Target, a MarR family protein from Streptomyces (possibly one domain of it): MSTEQVGTLIHDTELLASCRVVGVHMLLCPQPQTAVQLSKDLGMDRLTVTNALKTLEPRGLVSKDQNGLWIGKPSEPAE
Binder, a nanobody of 112 residues, as it stands at the start: EVQLVESGGGLVQAGGSLRLSCVASGITVRGRQMAWYRQPPGNERDWVATILGDLIAYADSVKGRFTVSRDNAKNTLYLQMNSLEPEDTATYYCWDIYRDIWGQGTLVTVSS

Predicted complex (target, then binder):
């Protein structure tokens, strides 16, 4: 995990603060999670978490595994 | 072309150990987020472990028994499985999230 990607996300003022918090959490926590678990862990309303995940997904910052659990997607390393 | 090839599966008695390998080609494993999943017979694929740089996370059911490592020179991800239990019986897969690529799987059977 690159600290540069975390810094870029935290300072992305085009994203709501809640989106940035969810995004940073997902980049730092490698285990797959449900929106319910994220809501509990972050103390954040479940709809707010779900909306954040849906905002982050098309930006390539989170993805779903085969079982539909959310995972963070750090920048692909340079080849 | 990106390929992941798992190996090292087999039949082992409960309490035994196995080391699985996932050899990558077309990508480098260095610094890359990669994961191990397993599919028990008749069940869905379940998460086992993820390596992300220096961070490694494990499913609760394997914590303390399984260890993930990588060998950048051999472009290989490993899963060391100790203290195996019959419940560990599954086909084990490695996964590259960036390309959404899975290996073919390697079968681990743990007999009592």
């Amino acid at each position: 995990m690159s600290t540069e990607q975390v810094g870029t996300l935290i300072h992305d003022t085009e994203l709501l603060a809640s989106c940035r918090v969810v995004g940073v959490h997902m980049l730092l926590c490698p285990q797959p999670q449900t929106a319910v678990q994220l809501s509990k862990d972050l103390g954040m309303d479940r709809l707010t978490v779900t909306n954040a995940l849906k905002t982050l997904e098309p930006r390539g910052l989170v993805s779903k595994d085969q079982n539909g659990l959310w995972i963070g997607k750090p920048s692909e390393p340079a080849e | 072309e990106v390929q992941l090839v798992e190996s090292g599966g087999g039949l082992v008695q409960a309490g035994g150990s196995l080391r699985l390998s996932c050899v990558a080609s077309g990508i480098t494993v260095r610094g890359r987020q990669m994961a191990w999943y397993r599919q028990p017979p008749g069940n869905e694929r379940d998460w086992v472990a993820t390596i992300l740089g220096d961070l490694i996370a494990y499913a609760d059911s394997v914590k303390g028994r399984f260890t993930v490592s990588r060998d950048n020179a051999k472009n290989t991800l490993y899963l060391q499985m100790n203290s195996l239990e019959p419940e560990d019986t599954a086909t084990y897969y490695c996964w590259d999230i960036y390309r959404d690529i899975w290996g073919q799987g390697t079968l681990v059977t743990v007999s009592s």

Both chains are numbered sequentially from their first residue, so the nanobody numbers follow no antibody scheme. Every structure and every outcome here is computed, by a model that scores predicted interfaces; nothing has been measured.

The site has two main parts. One is the target loop C29 to P32, which follows a helix ending in L27 and L28. The other is the strand residues I71 and G72 and the loop after them, K73 to P77, where E76 carries a negative charge. In the starting pose, binder CDR2 residues T50, L52 and A57 lie on target P30. CDR3 residues I97, Y98 and R99 cover the second loop, with R99 in a salt bridge to E76. CDR1 adds R32, also paired with E76, and Q33, which hydrogen-bonds to the backbone of G72.

## Position 98, CDR3

Compare the Y98E variant with the working design: which is predicted to bind the target more tightly?

Prediction: The working design does, by a large margin, and it stays in place. Y98 lies against K73, S75, E76 and P77, and its side chain hydrogen-bonds to the backbone of P74. With glutamate there, the model finds no dependable placement for the binder. A likely reason is charge: the change puts a second negative group beside E76.

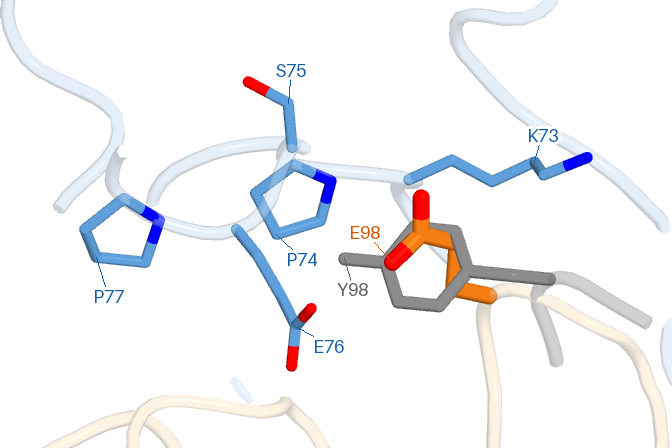
Y98E beside target residues K73, P74, S75, E76 and P77, with the old side chain gray, the new one orange and the target blue. In every panel, a dashed line is a polar contact in that particular model; the text goes by what most predictions agree on, which may be fewer bonds.

## Position 57, CDR2

Is the A57W variant predicted to bind the target more strongly?

Prediction: Yes, it appears to bind more strongly, and it becomes the working design. A57 touches only P30. W57 spreads over C29, P30 and Q31 and also hydrogen-bonds to Q31. The gain probably comes from the large aromatic surface, which covers far more of this loop than a methyl group can.

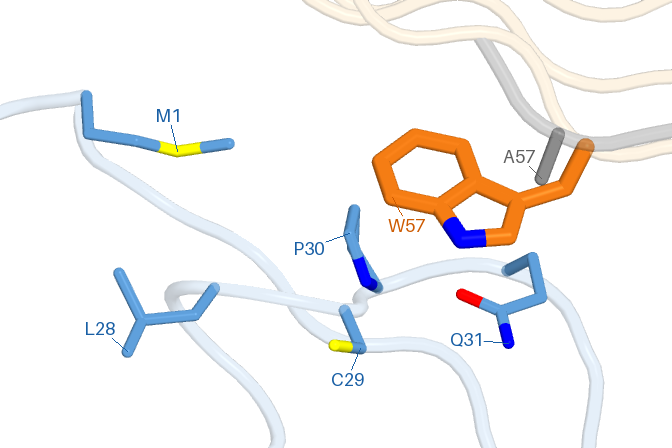
A57W beside target residues M1, L28, C29, P30 and Q31.

## Positions 30, 98 and 99

Does changing R to I at position 30, Y to F at 98 and R to H at 99 improve binding to the target?

Prediction: No, it makes binding far worse, and the working design is kept. R30, in CDR1, only grazes P77. In CDR3, Y98 hydrogen-bonds to the backbone of P74 and S75, and R99 holds the salt bridge with E76. The variant has no reliable pose. Phenylalanine lacks the hydroxyl that tyrosine uses for hydrogen bonding, which may contribute, but the three changes cannot be separated.

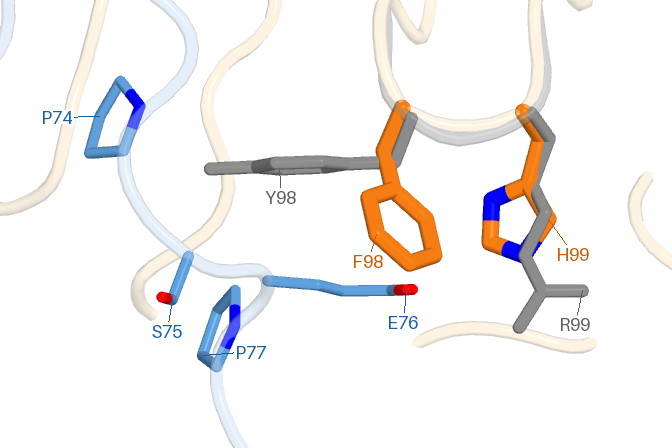
Y98F and R99H, laid onto the earlier design's pose, beside target residues P74, S75, E76 and P77.

## Position 31, CDR1

Compare the G31N variant with the working design: which is predicted to bind the target more tightly?

Prediction: Neither; they look equivalent, and the working design is carried on without the change. G31 sits at the rim, making slight contact with P77, and N31 does no more. Binder Y37 loses a hydrogen bond to D65, with no visible cost. The added side chain seems to find nothing to hold.

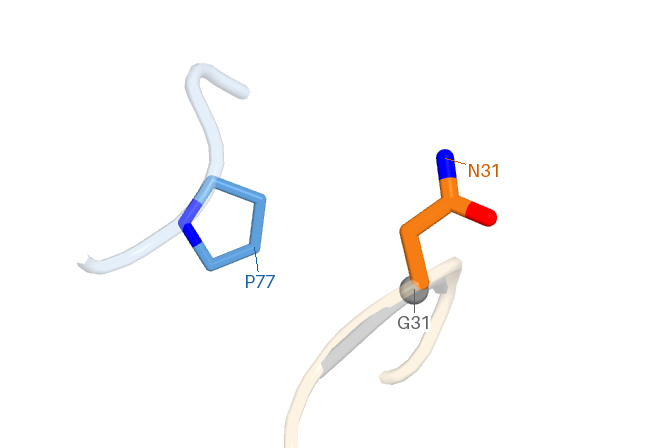
G31N beside target residue P77.

## Positions 52, 56 and 57, CDR2

Is the variant with L to I at position 52, I to T at 56 and W to G at 57 predicted to bind the target more strongly?

Prediction: No, it appears to bind more weakly, and it is set aside. I52 keeps P30 but loses P74. T56 grazes P30, where I56 had no steady contact. G57 keeps only a trace of the tryptophan's contact with P30. Losing the large aromatic side chain is a plausible cause, though the changes at 52 and 56 came with it.

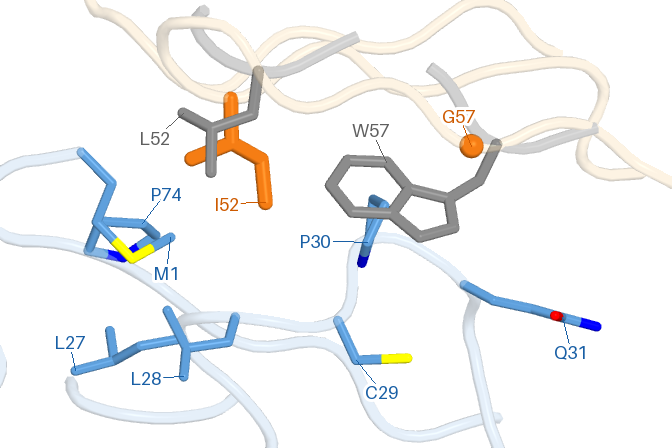
L52I and W57G beside target residues M1, L27, L28, C29, P30, Q31 and P74.

## Position 98 again

Does Y to V at position 98 improve binding to the target?

Prediction: No, it makes binding worse, and tyrosine stays. Y98 reaches S75, E76 and P77 and hydrogen-bonds to the backbone of P74 and S75. V98 touches only E76. Valine is smaller and its side chain cannot hydrogen-bond, which probably explains the loss.

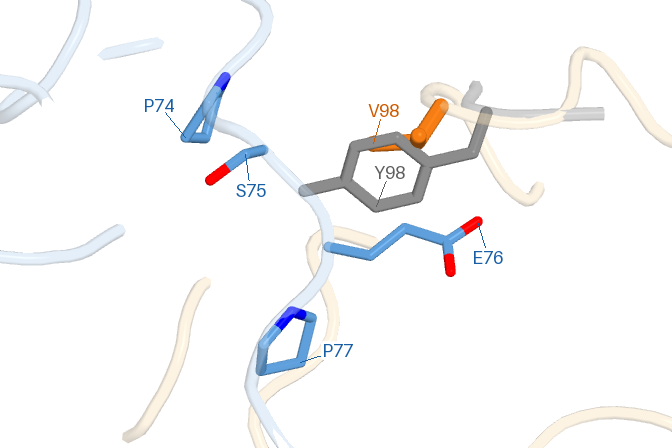
Y98V beside target residues P74, S75, E76 and P77.

## Positions 31, 57 and 98

Compare the variant carrying G31A, W57Y and Y98G with the working design: which is predicted to bind the target more tightly?

Prediction: The working design does, by far, and it remains. The model cannot place the variant with any confidence. Glycine at 98 has no side chain to replace tyrosine's contacts with the P74 to P77 stretch, a probable part of the damage. Whether tyrosine could stand in for W57 on the C29 to Q31 loop is left open by this combination.

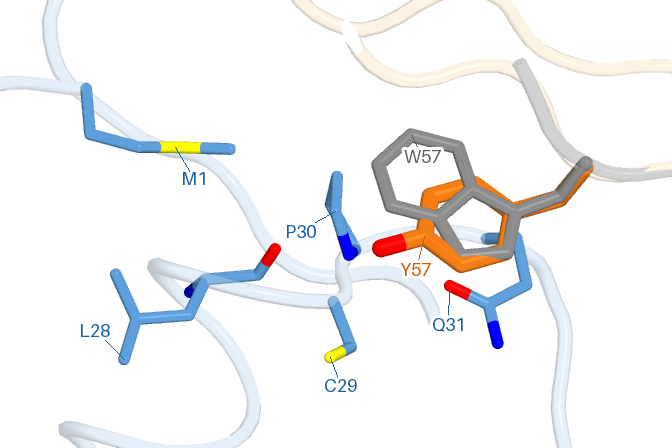
W57Y, laid onto the earlier design's pose, beside target residues M1, L28, C29, P30 and Q31.

## Position 98, a longer side chain

Is the Y98R variant predicted to bind the target more strongly?

Prediction: Yes, it appears to bind more strongly, and it is the new working design. R98 gives up tyrosine's contacts with S75 and P77 but lies against E76, and its side chain hydrogen-bonds to the backbone of K73 and P74. Arginine is long, polar and positively charged, which plausibly suits exposed backbone beside an acidic residue.

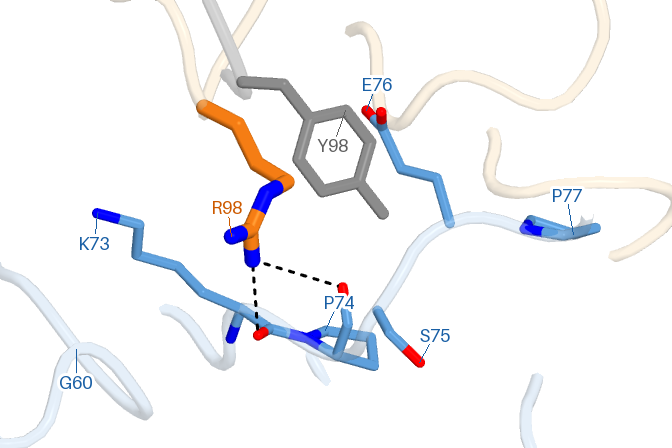
Y98R beside target residues G60, K73, P74, S75, E76 and P77.

## Positions 33, 52 and 56

Does changing Q to G at position 33, L to N at 52 and I to T at 56 improve binding to the target?

Prediction: Yes, and all three changes are carried forward. In CDR1, Q33 gives up its hydrogen bonds to G72 and E76, and G33 just grazes P74. In CDR2, L52 lies on P74 and E76, while N52 lies on P30 and P74 and its side chain hydrogen-bonds to the backbone of L27 and L28. Position 56 has no steady contact either way. Asparagine can form hydrogen bonds that leucine's side chain cannot, a likely source of the gain, though no variant isolates it.

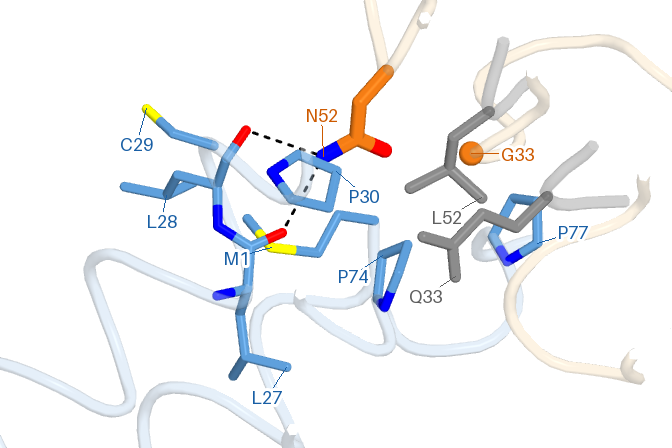
L52N and Q33G beside target residues M1, L27, L28, C29, P30, P74 and P77.

## Position 97, CDR3

Compare the I97Y variant with the working design: which is predicted to bind the target more tightly?

Prediction: The working design does, by a wide margin, and isoleucine stays. I97 lies on P74, and its backbone hydrogen-bonds to K73. The variant yields no trustworthy pose. Tyrosine's much larger ring may simply not fit where isoleucine does.

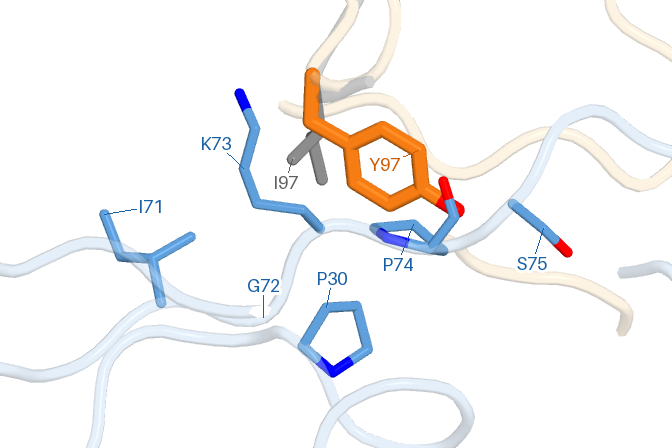
I97Y, laid onto the earlier design's pose, beside target residues P30, I71, G72, K73, P74 and S75.

## Positions 31, 50 and 99

Is the variant with G to V at position 31, T to I at 50 and R to K at 99 predicted to bind the target more strongly?

Prediction: No, it appears to bind far more weakly, and it is dropped. G31 brushes M1 and P77, T50 in CDR2 lies on Q31, and R99 pairs with E76. None of these contacts can be trusted in the variant. Lysine keeps the positive charge at 99, so charge loss there is not the explanation, and the contacts don't single out a culprit.

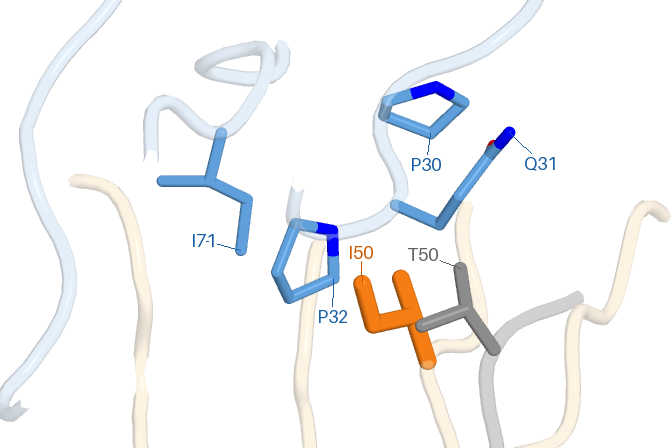
T50I beside target residues P30, Q31, P32 and I71.

## Positions 52, 98 and 99

Does changing N to D at position 52, R to H at 98 and R to K at 99 improve binding to the target?

Prediction: No, it makes binding far worse, and the working design holds. K99 keeps the salt bridge with E76. H98 hydrogen-bonds to the backbone of P74 and S75, but R98's bonds to G60 and K73 are gone. D52 bonds to the backbone of M1 instead of L27 and L28, and W57 loses its hydrogen bond to Q31. These losses fit the result, but the share of each change is unknown.

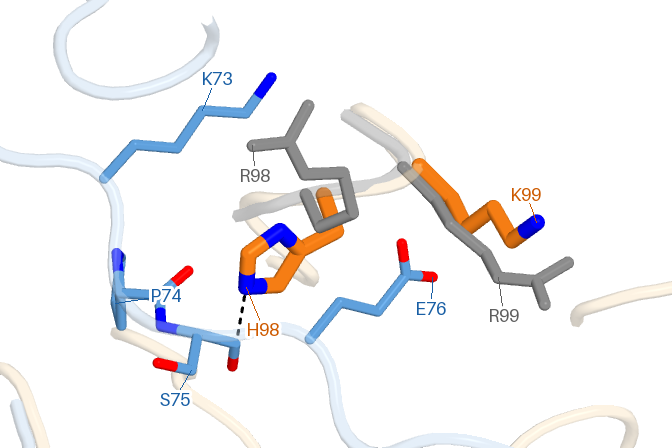
R98H and R99K, with the old binder laid onto the new pose, beside target residues K73, P74, S75 and E76.

## Position 98, a shorter side chain

Compare the R98N variant with the working design: which is predicted to bind the target more tightly?

Prediction: The working design does, by a large margin, and arginine stays. R98 hydrogen-bonds to the backbone of G60, K73 and P74. N98 bonds to that of P74 and S75 and lies on P74 and E76. Asparagine is polar but short and uncharged, so lost reach and lost charge are the probable causes.

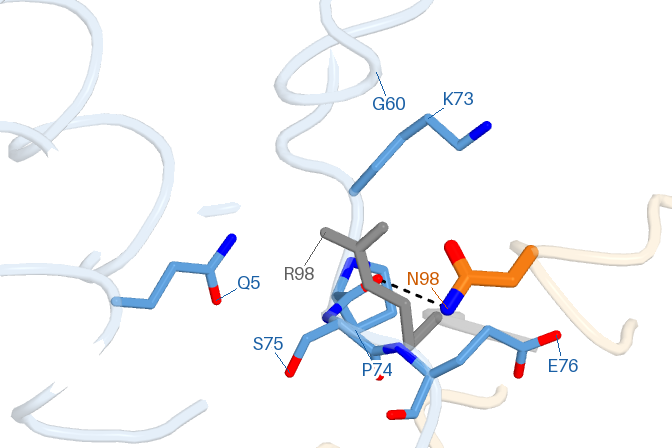
R98N beside target residues Q5, G60, K73, P74, S75 and E76.

## Positions 33, 52 and 99

Is the variant with G to N at position 33, N to R at 52 and R to Q at 99 predicted to bind the target more strongly?

Prediction: No, it appears to bind far more weakly, and nothing is carried over. The pose is unreliable. Glutamine is neutral, so it cannot form R99's salt bridge with E76, one likely cost. The bulkier residues at 33 and 52 may add to it, but their effects are not separated.

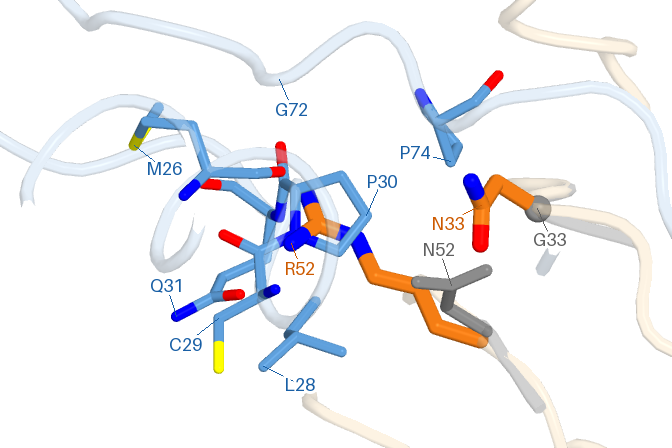
N52R and G33N, laid onto the earlier design's pose, beside target residues M26, L28, C29, P30, Q31, G72 and P74.

## Position 33, CDR1

Does G to P at position 33 improve binding to the target?

Prediction: No, it makes binding worse, and glycine remains. P33 makes fuller contact with P74 than G33 does, and R32 gains contact with E76, while N52 loses its contact with P74. These contacts don't clearly account for the drop; proline's rigidity may play a part.

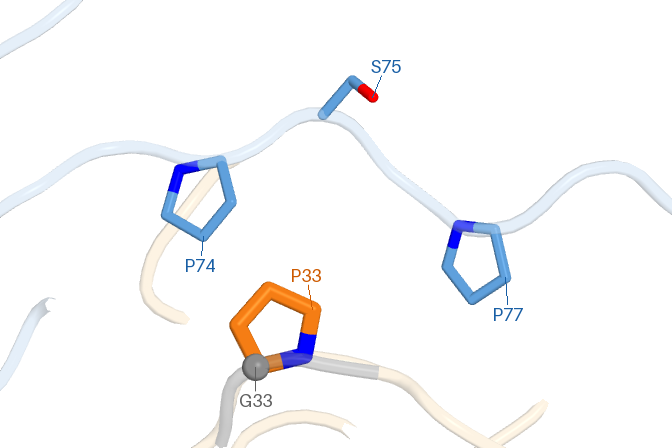
G33P beside target residues P74, S75 and P77.

## Positions 30, 97 and 99

Compare the variant carrying R30Y, I97V and R99Q with the working design: which is predicted to bind the target more tightly?

Prediction: The working design does, by far, and it is retained. The variant gives no dependable pose. I97 to V is a mild change and R30 only grazes P77, whereas R99Q removes the charge that pairs with E76. That makes 99 the likelier weak point, though this is not isolated.

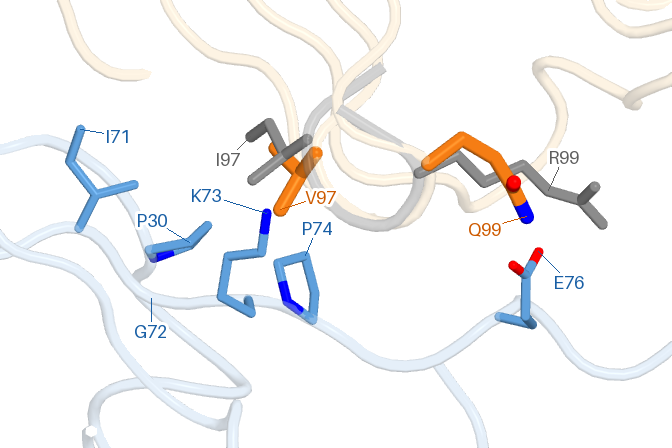
I97V and R99Q, laid onto the earlier design's pose, beside target residues P30, I71, G72, K73, P74 and E76.

## Positions 52, 98 and 99 again

Is the variant with N to W at position 52, R to W at 98 and R to N at 99 predicted to bind the target more strongly?

Prediction: No, it appears to bind far more weakly, and the working design stands. No pose is reliable. The changes remove both CDR3 arginines, and with them the positive charge facing E76, a probable reason. The effect of W52 alone cannot be read from this.

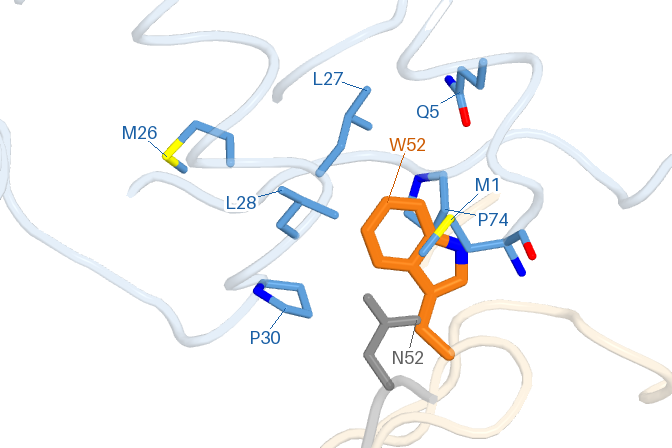
N52W beside target residues M1, Q5, M26, L27, L28, P30 and P74.

## What this target wants

The best design overall is the one carrying Q33G, L52N, I56T, A57W and Y98R, predicted to bind far better than the start: EVQLVESGGGLVQAGGSLRLSCVASGITVRGRGMAWYRQPPGNERDWVATINGDLTWYADSVKGRFTVSRDNAKNTLYLQMNSLEPEDTATYYCWDIRRDIWGQGTLVTVSS

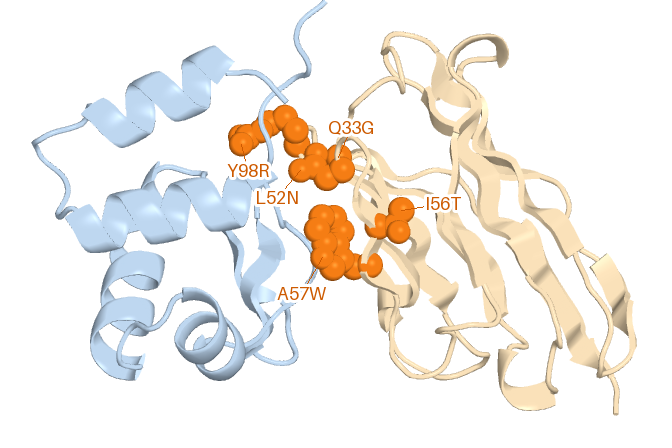
The whole final complex, with the target pale blue, the binder pale orange and the side chains that differ from the start as orange spheres.

The predictions favor a binder that grips both loops. On the C29 to Q31 loop, position 57 wants a broad aromatic side chain: tryptophan beats alanine on its own, while glycine and tyrosine appear only in losing combinations. Position 52 seems to suit a small polar side chain that can bond to the backbone of L27 and L28. Asparagine arrived there with two other changes, so its credit is shared; aspartate, arginine and tryptophan all fall in losing groups.

On the K73 to P77 loop, position 98 is the most clearly tested. It favors long, positively charged arginine, with tyrosine a workable second. Glutamate, valine and asparagine each lose on their own, so avoid negative charge and short side chains there. Position 99 appears to want arginine for its salt bridge with E76. Every replacement fares far worse, even lysine, but always alongside other changes. Position 97 favors isoleucine over the bulky tyrosine; valine remains unresolved.

In CDR1, glycine at 33 is accepted and proline is not favored, while asparagine at 31 changes little. Effort is better spent on the CDR2 and CDR3 contacts than on that rim.